Biochemist: The target is a nucleotidyltransferase family protein from a Deltaproteobacteria bacterium: MSWISVLVLAAGKGQRAGLQKLLLPWRGKTIIEEVIETFLMTKVSEVVVVLGRDYEILRNILSKYPVKVVYNINYATGKASSIKKGLQVIDVRCEGILIAMGDMPLIDPELVNRMIDVFLEKRKIVVPVWEGKKGHPVLFPRAFQAELMKITGDEGGKGIVEKFHSSVFELVTDSPTILMDVDTFEDYERIIEYARSVGYFDK

The starting nanobody is: QVQLVESGGGLVQAGGSLRLSCAASGSISGAILMGWYRQAPGKQRELVAAIIIGISIVYADSVKGRFTLSRDNAKNTVYLQMNSLKPEDTAVYYCNVIFLNDYWGQGTQVTVSS

All structures and binding outcomes here are computed, not measured.

The first trial is Y59T+I98Y+D102P, numbered sequentially along the chain. Binder Ile98 rests against target Leu19 and Phe185, which Asp102 grazes, while binder Tyr59 skims target Ile57 and Asn60. Is this bad news for binding?

Structural biologist: Yes, predicted binding suffers badly. No reliable pose emerges, so no single mutation can be blamed.

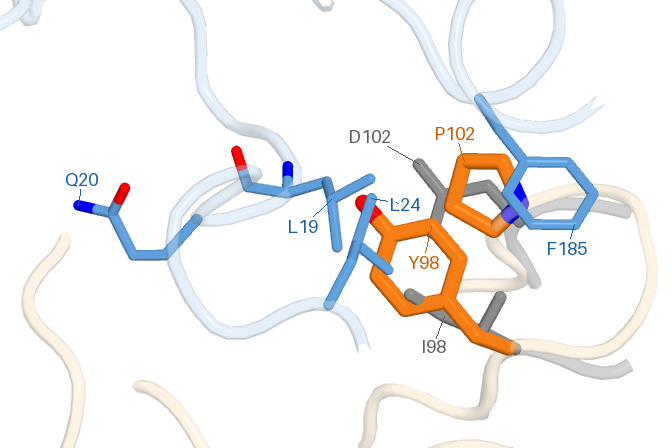
I98Y+D102P overlaid on the earlier pose near target Leu19 and Phe185, with old side chains gray, new ones orange and target residues blue. Only one of the repeated predictions is pictured each time, with dashes for its possible hydrogen bonds; the description keeps to bonds found in a majority of the models.

Biochemist: In I53V+L100R, Ile53 has no steady contact and Leu100 brushes target Phe185 and Glu189. Does the binder stick better?

Structural biologist: Yes, predicted binding improves, making this the working design. Val53 has no steady partner and Arg100 only grazes target Phe185, so the contacts don't explain the gain.

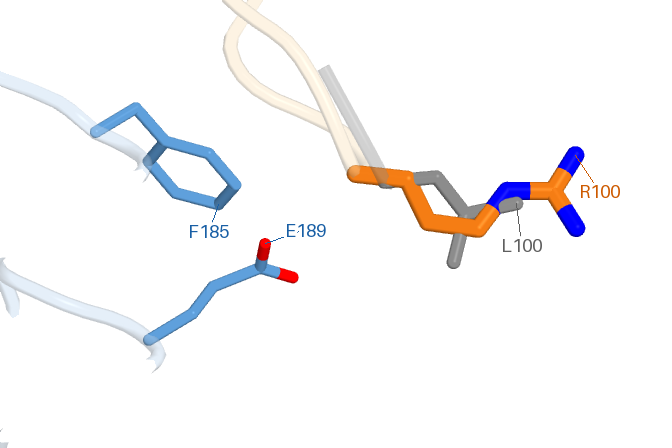
L100R beside target Phe185 and Glu189.

Biochemist: Take M34I+I98L+F99M. Of the old residues, only Ile98 makes steady contact, with target Leu19, Leu24 and Phe185. Plainly, does this help or harm?

Structural biologist: It helps predicted binding, and all three are kept. Leu98 retains only target Leu19, Met99 brushes target Phe185, and Ile34 has no steady contact. Which mutation matters is unclear.

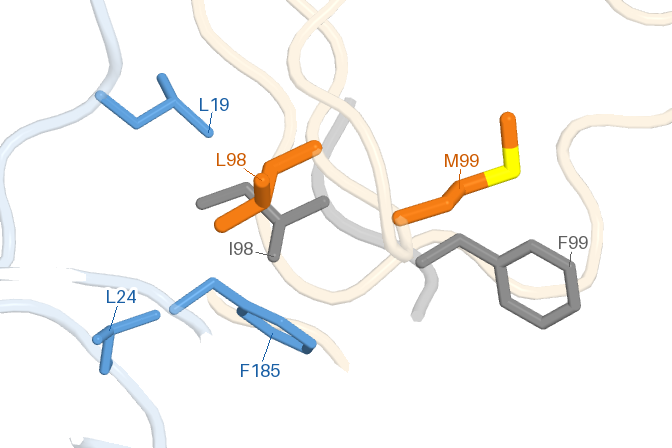
I98L+F99M near target Leu19, Leu24 and Phe185.

Biochemist: Binder Ile32 now leans on target Leu24 and Phe185, and Val53 skims target Pro25. Does I32S+V53W bind less well than the working design?

Structural biologist: Yes, far less well in the prediction, with no trustworthy pose. Losing a hydrophobic contact, adding a bulky ring, or both could be responsible.

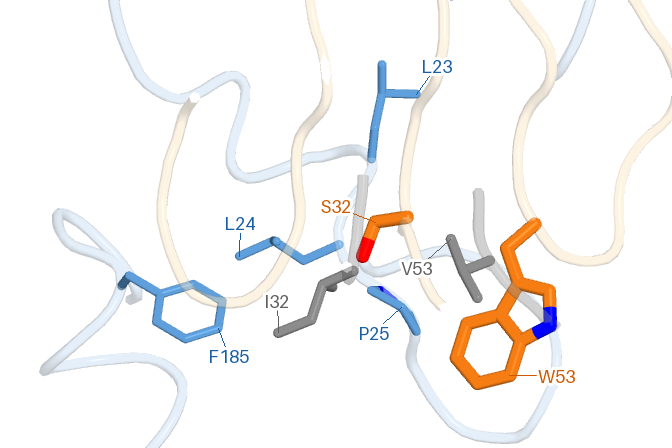
I32S+V53W near target Leu24, Pro25 and Phe185.

Biochemist: Binder Leu98, in CDR3, sits against target Leu19. Is L98V bad news?

Structural biologist: No, good news: predicted binding rises, and it stays. Val98 meets target Leu19 and Phe185, and binder Ile32 regains target Tyr188. The shorter, beta-branched side chain probably fits this hydrophobic patch better.

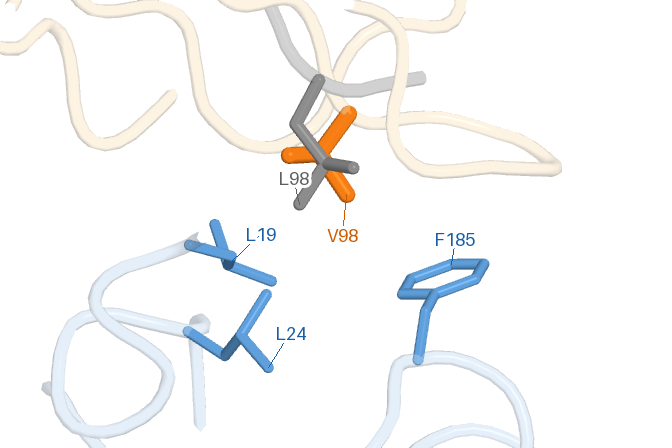
L98V near target Leu19, Leu24 and Phe185.

Biochemist: Binder Leu33 and Ile52 contact target Leu23, Ile52 also meets target Thr30, and Val58 covers target Ile57 and Ile61. Does L33R+I52V+V58S improve the grip?

Structural biologist: No, predicted binding is much worse, without a dependable pose. Charged and polar side chains may suit these hydrophobic partners poorly.

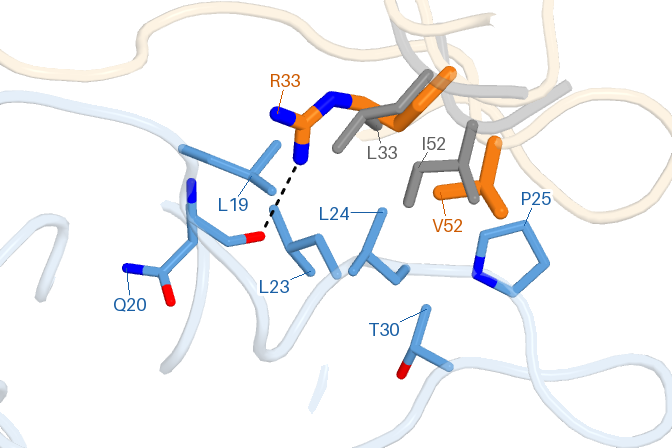
L33R+I52V near target Leu23, Leu24 and Thr30.

Biochemist: Binder Ile55, in CDR2, lies on target loop residues Pro25, Gly28 and Lys29. Does I55D help or harm?

Structural biologist: It helps in the prediction and is carried forward. Asp55 makes no steady contact, but binder Val53 takes over all three partners. CDR2 seems to shift, perhaps leaving the aspartate in water.

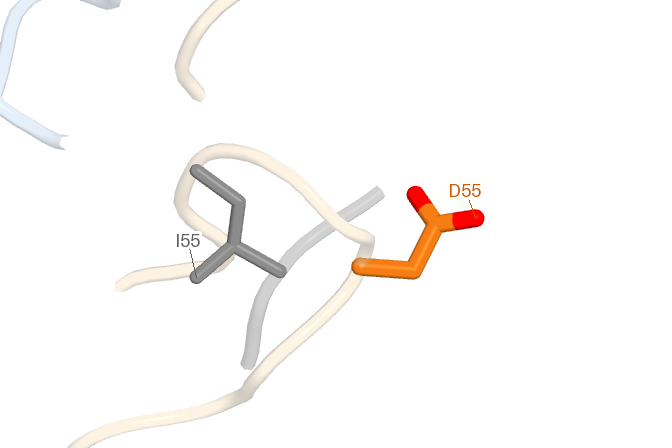
I55D, with the old binder overlaid on the new pose and no target residue near enough to draw.

Biochemist: With binder Val53 on that target loop, does V53G bind less well?

Structural biologist: Yes, predicted binding weakens. Gly53 merely brushes target Pro25, presumably because it has no side chain to cover the loop.

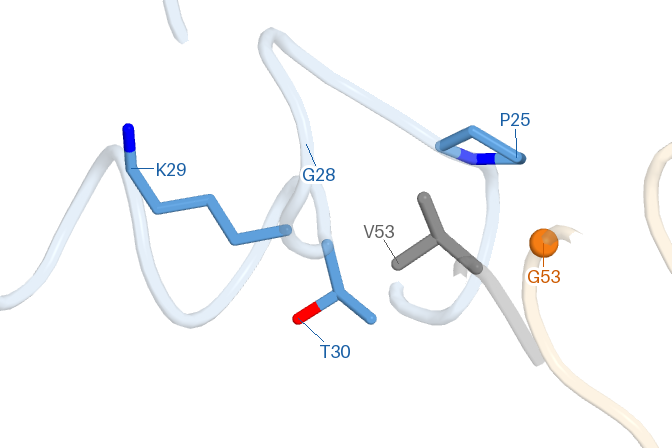
V53G near target Pro25, Gly28 and Lys29.

Biochemist: Binder Asn96, in CDR3, only grazes target Leu19. Is N96A bad news?

Structural biologist: Yes, predicted binding suffers greatly. Ala96 has no steady contact, and binder Leu33 loses target Leu23 and Leu24, although binder Arg100 gains a salt bridge to target Glu189. Asn96 may support the shape of the binding loops.

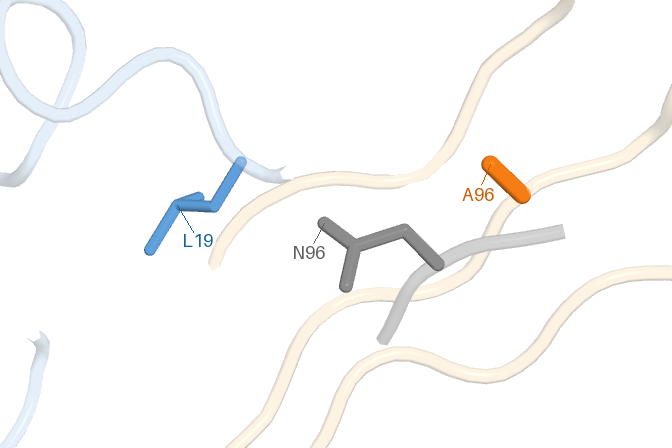
N96A beside target Leu19.

Biochemist: Binder Ile32 contacts target Pro25 and Tyr188, and Asn101 skims target Phe185. Does I32R+N101H stick better?

Structural biologist: No, predicted binding stays roughly level, so neither is kept. Arg32 holds target Pro25 and trades Tyr188 for a salt bridge to Glu189, possibly an even exchange. Binder His101 still just skims its partner.

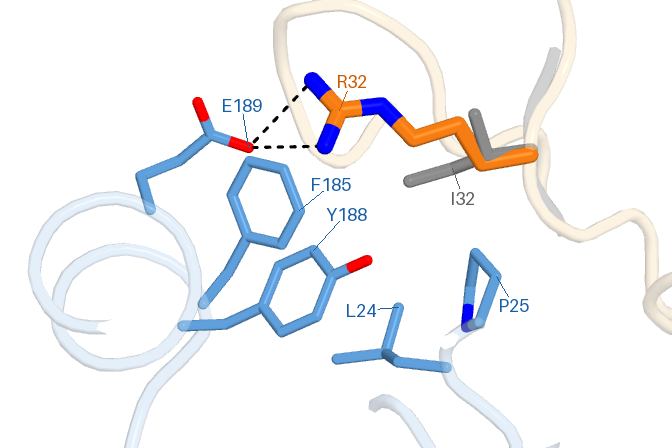
I32R near target Pro25, Tyr188 and Glu189.

Biochemist: Binder Val53 covers target Pro25, Gly28 and Lys29. Does the reversion V53I help or harm?

Structural biologist: Neither, really, by prediction, so valine stays. Ile53 covers the same residues, suggesting that either branched side chain suffices.

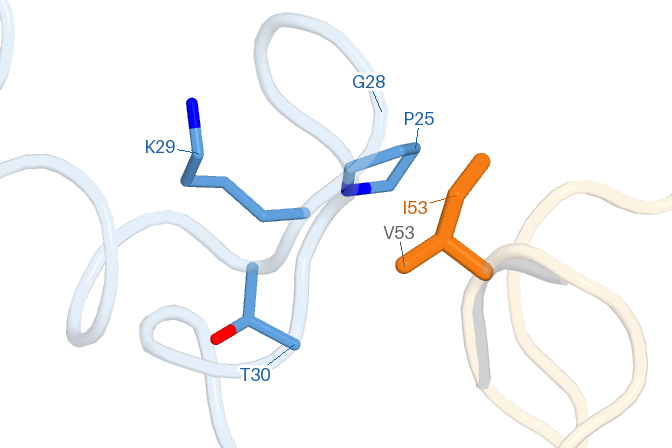
V53I near target Pro25, Gly28 and Lys29.

Biochemist: Binder Ile52 rests on target Leu23. Does I52V alone bind less well?

Structural biologist: No, about as well in the model, though it isn't adopted. Val52 contacts target Leu23 and Thr30. That tolerance points toward L33R, V58S or the combination as the cause of the earlier collapse.

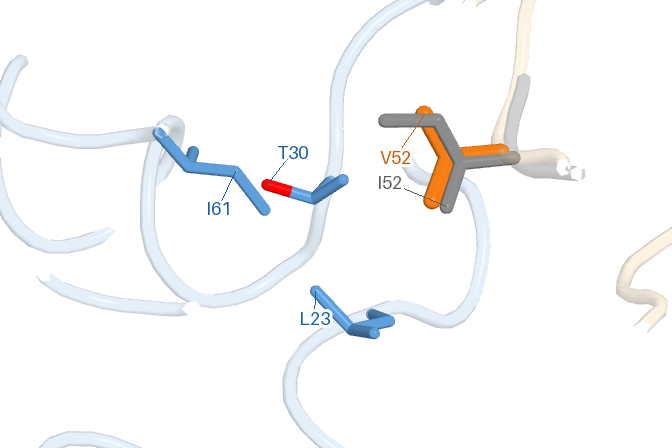
I52V near target Leu23, Thr30 and Ile61.

Biochemist: Binder Ile32, in CDR1, touches target Pro25 and Tyr188. Is I32L bad news?

Structural biologist: No, the prediction is neutral, and isoleucine stays. Leu32 keeps target Pro25 and swaps Tyr188 for Phe185, so one aromatic partner apparently substitutes for another.

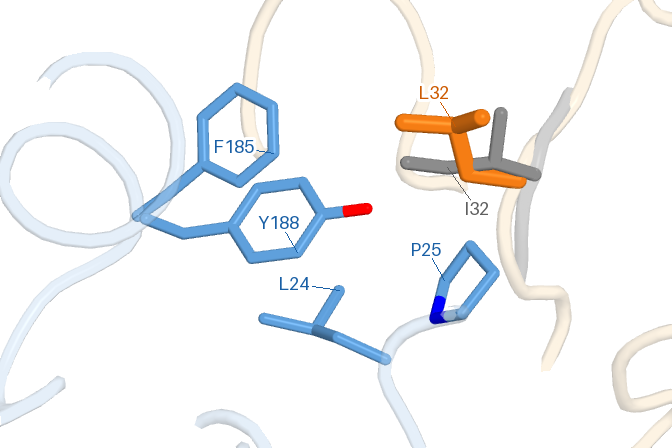
I32L near target Pro25, Phe185 and Tyr188.

Biochemist: In CDR2, Ala50 grazes target Leu23, and Tyr59 grazes target Ile57 and Asn60. Does A50Y+Y59W make the binder stick better?

Structural biologist: No, predicted binding worsens. Tyr50 presses on target Leu23 and Trp59 makes a backbone hydrogen bond to target Asn60, but binder Tyr37 and Leu47 lose their hydrogen bonds to target Gln20 and Asp54. The added bulk may displace the framework.

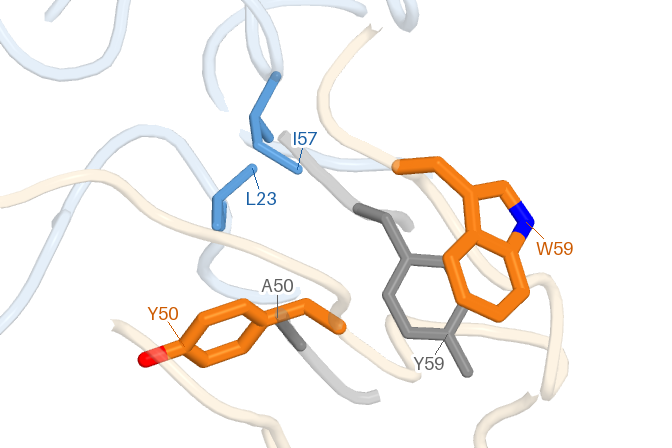
A50Y+Y59W near target Leu23 and Ile57.

Biochemist: Binder Leu33 nestles against target Leu23 and Leu24. Tell me whether L33I helps or harms.

Structural biologist: It harms predicted binding. Ile33 keeps both partners. Binder Ile32 loses target Tyr188, but that was tolerated elsewhere, so the contacts offer no clear explanation.

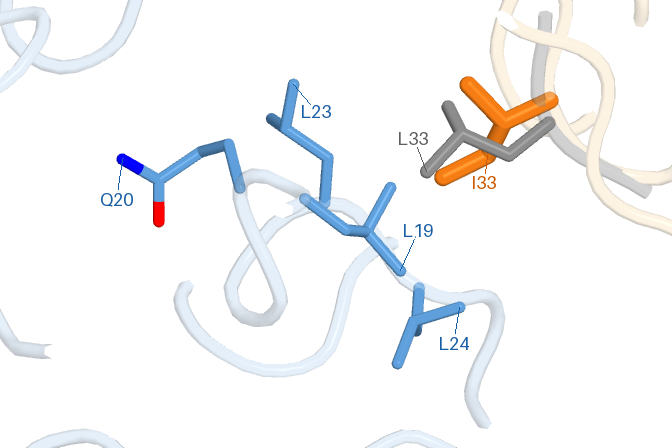
L33I near target Leu23 and Leu24.

Biochemist: Binder Asp102 now lies against target Leu19 and Phe185. Does D102T bind less well?

Structural biologist: Yes, it is predicted to. Thr102 loses target Leu19 and only brushes Phe185, so aspartate may seat this part of CDR3 better.

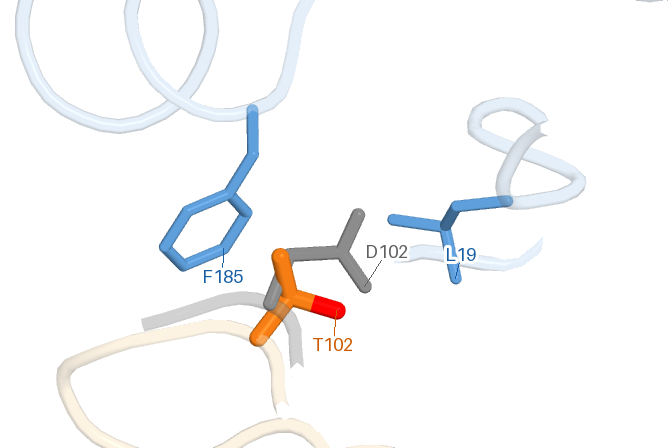
D102T near target Leu19 and Phe185.

Biochemist: Binder Ile32 meets target Pro25 and Tyr188, Leu33 meets target Leu23 and Leu24, and Val98 meets target Leu19 and Phe185. Is I32V+L33Y+V98N bad news?

Structural biologist: Yes, predicted binding falls sharply, and the pose changes. Val32 moves onto target Leu23 and Leu24, Tyr33 hydrogen-bonds to target Asp54, and Asn98 bonds to the backbone of target Gly18 and Gln20. These bonds apparently cannot replace the original hydrophobic fit.

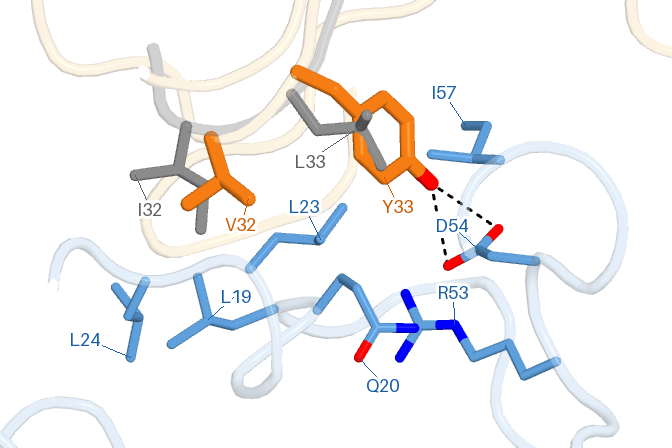
I32V+L33Y near target Leu23, Leu24 and Asp54, with the old binder overlaid on the new pose.

Biochemist: Which design comes out best overall?

Structural biologist: The working design carrying M34I+I53V+I55D+I98V+F99M+L100R. It is predicted to bind far better than the start, with a confidently modelled interface: QVQLVESGGGLVQAGGSLRLSCAASGSISGAILIGWYRQAPGKQRELVAAIIVGDSIVYADSVKGRFTLSRDNAKNTVYLQMNSLKPEDTAVYYCNVVMRNDYWGQGTQVTVSS

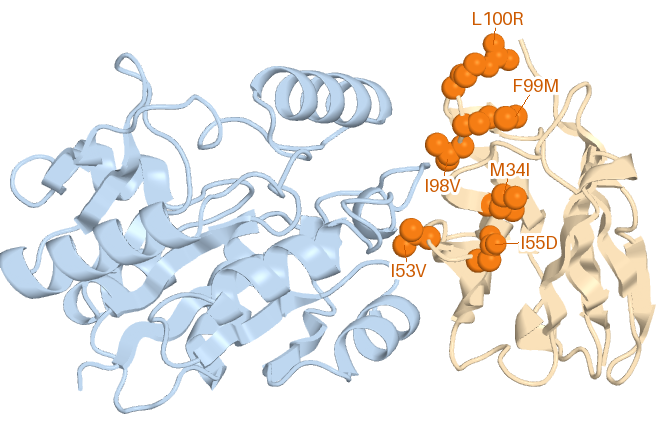
The final complex, with the target pale blue, the binder pale orange and side chains that differ from the start as orange spheres.

Biochemist: So what does this target want from a binder?

Structural biologist: The predictions favor modestly sized hydrophobic side chains: Val98 on target Leu19 and Phe185, Leu33 on target Leu23 and Leu24, and valine or isoleucine at binder positions 52 and 53, facing target Leu23 and the Pro25 loop. Binder position 32 accepts isoleucine, leucine and apparently arginine. They also favor keeping binder Asn96 and Asp102, and aspartate over isoleucine at 55.

The rest of the modelled interface draws heavily on the framework. Binder Tyr37 and Gln44 hydrogen-bond to target Gln20 and Tyr75, binder Leu47, Val58 and Ala60 surround target Ile57, and binder Asp61 forms a salt bridge with target Arg59, though no trial isolates these positions.

The predictions argue against glycine at 53, alanine at 96, threonine at 102, paired large aromatics at 50 and 59, and even isoleucine at 33. Combinations that put polar residues at 33 or 98 also fare badly.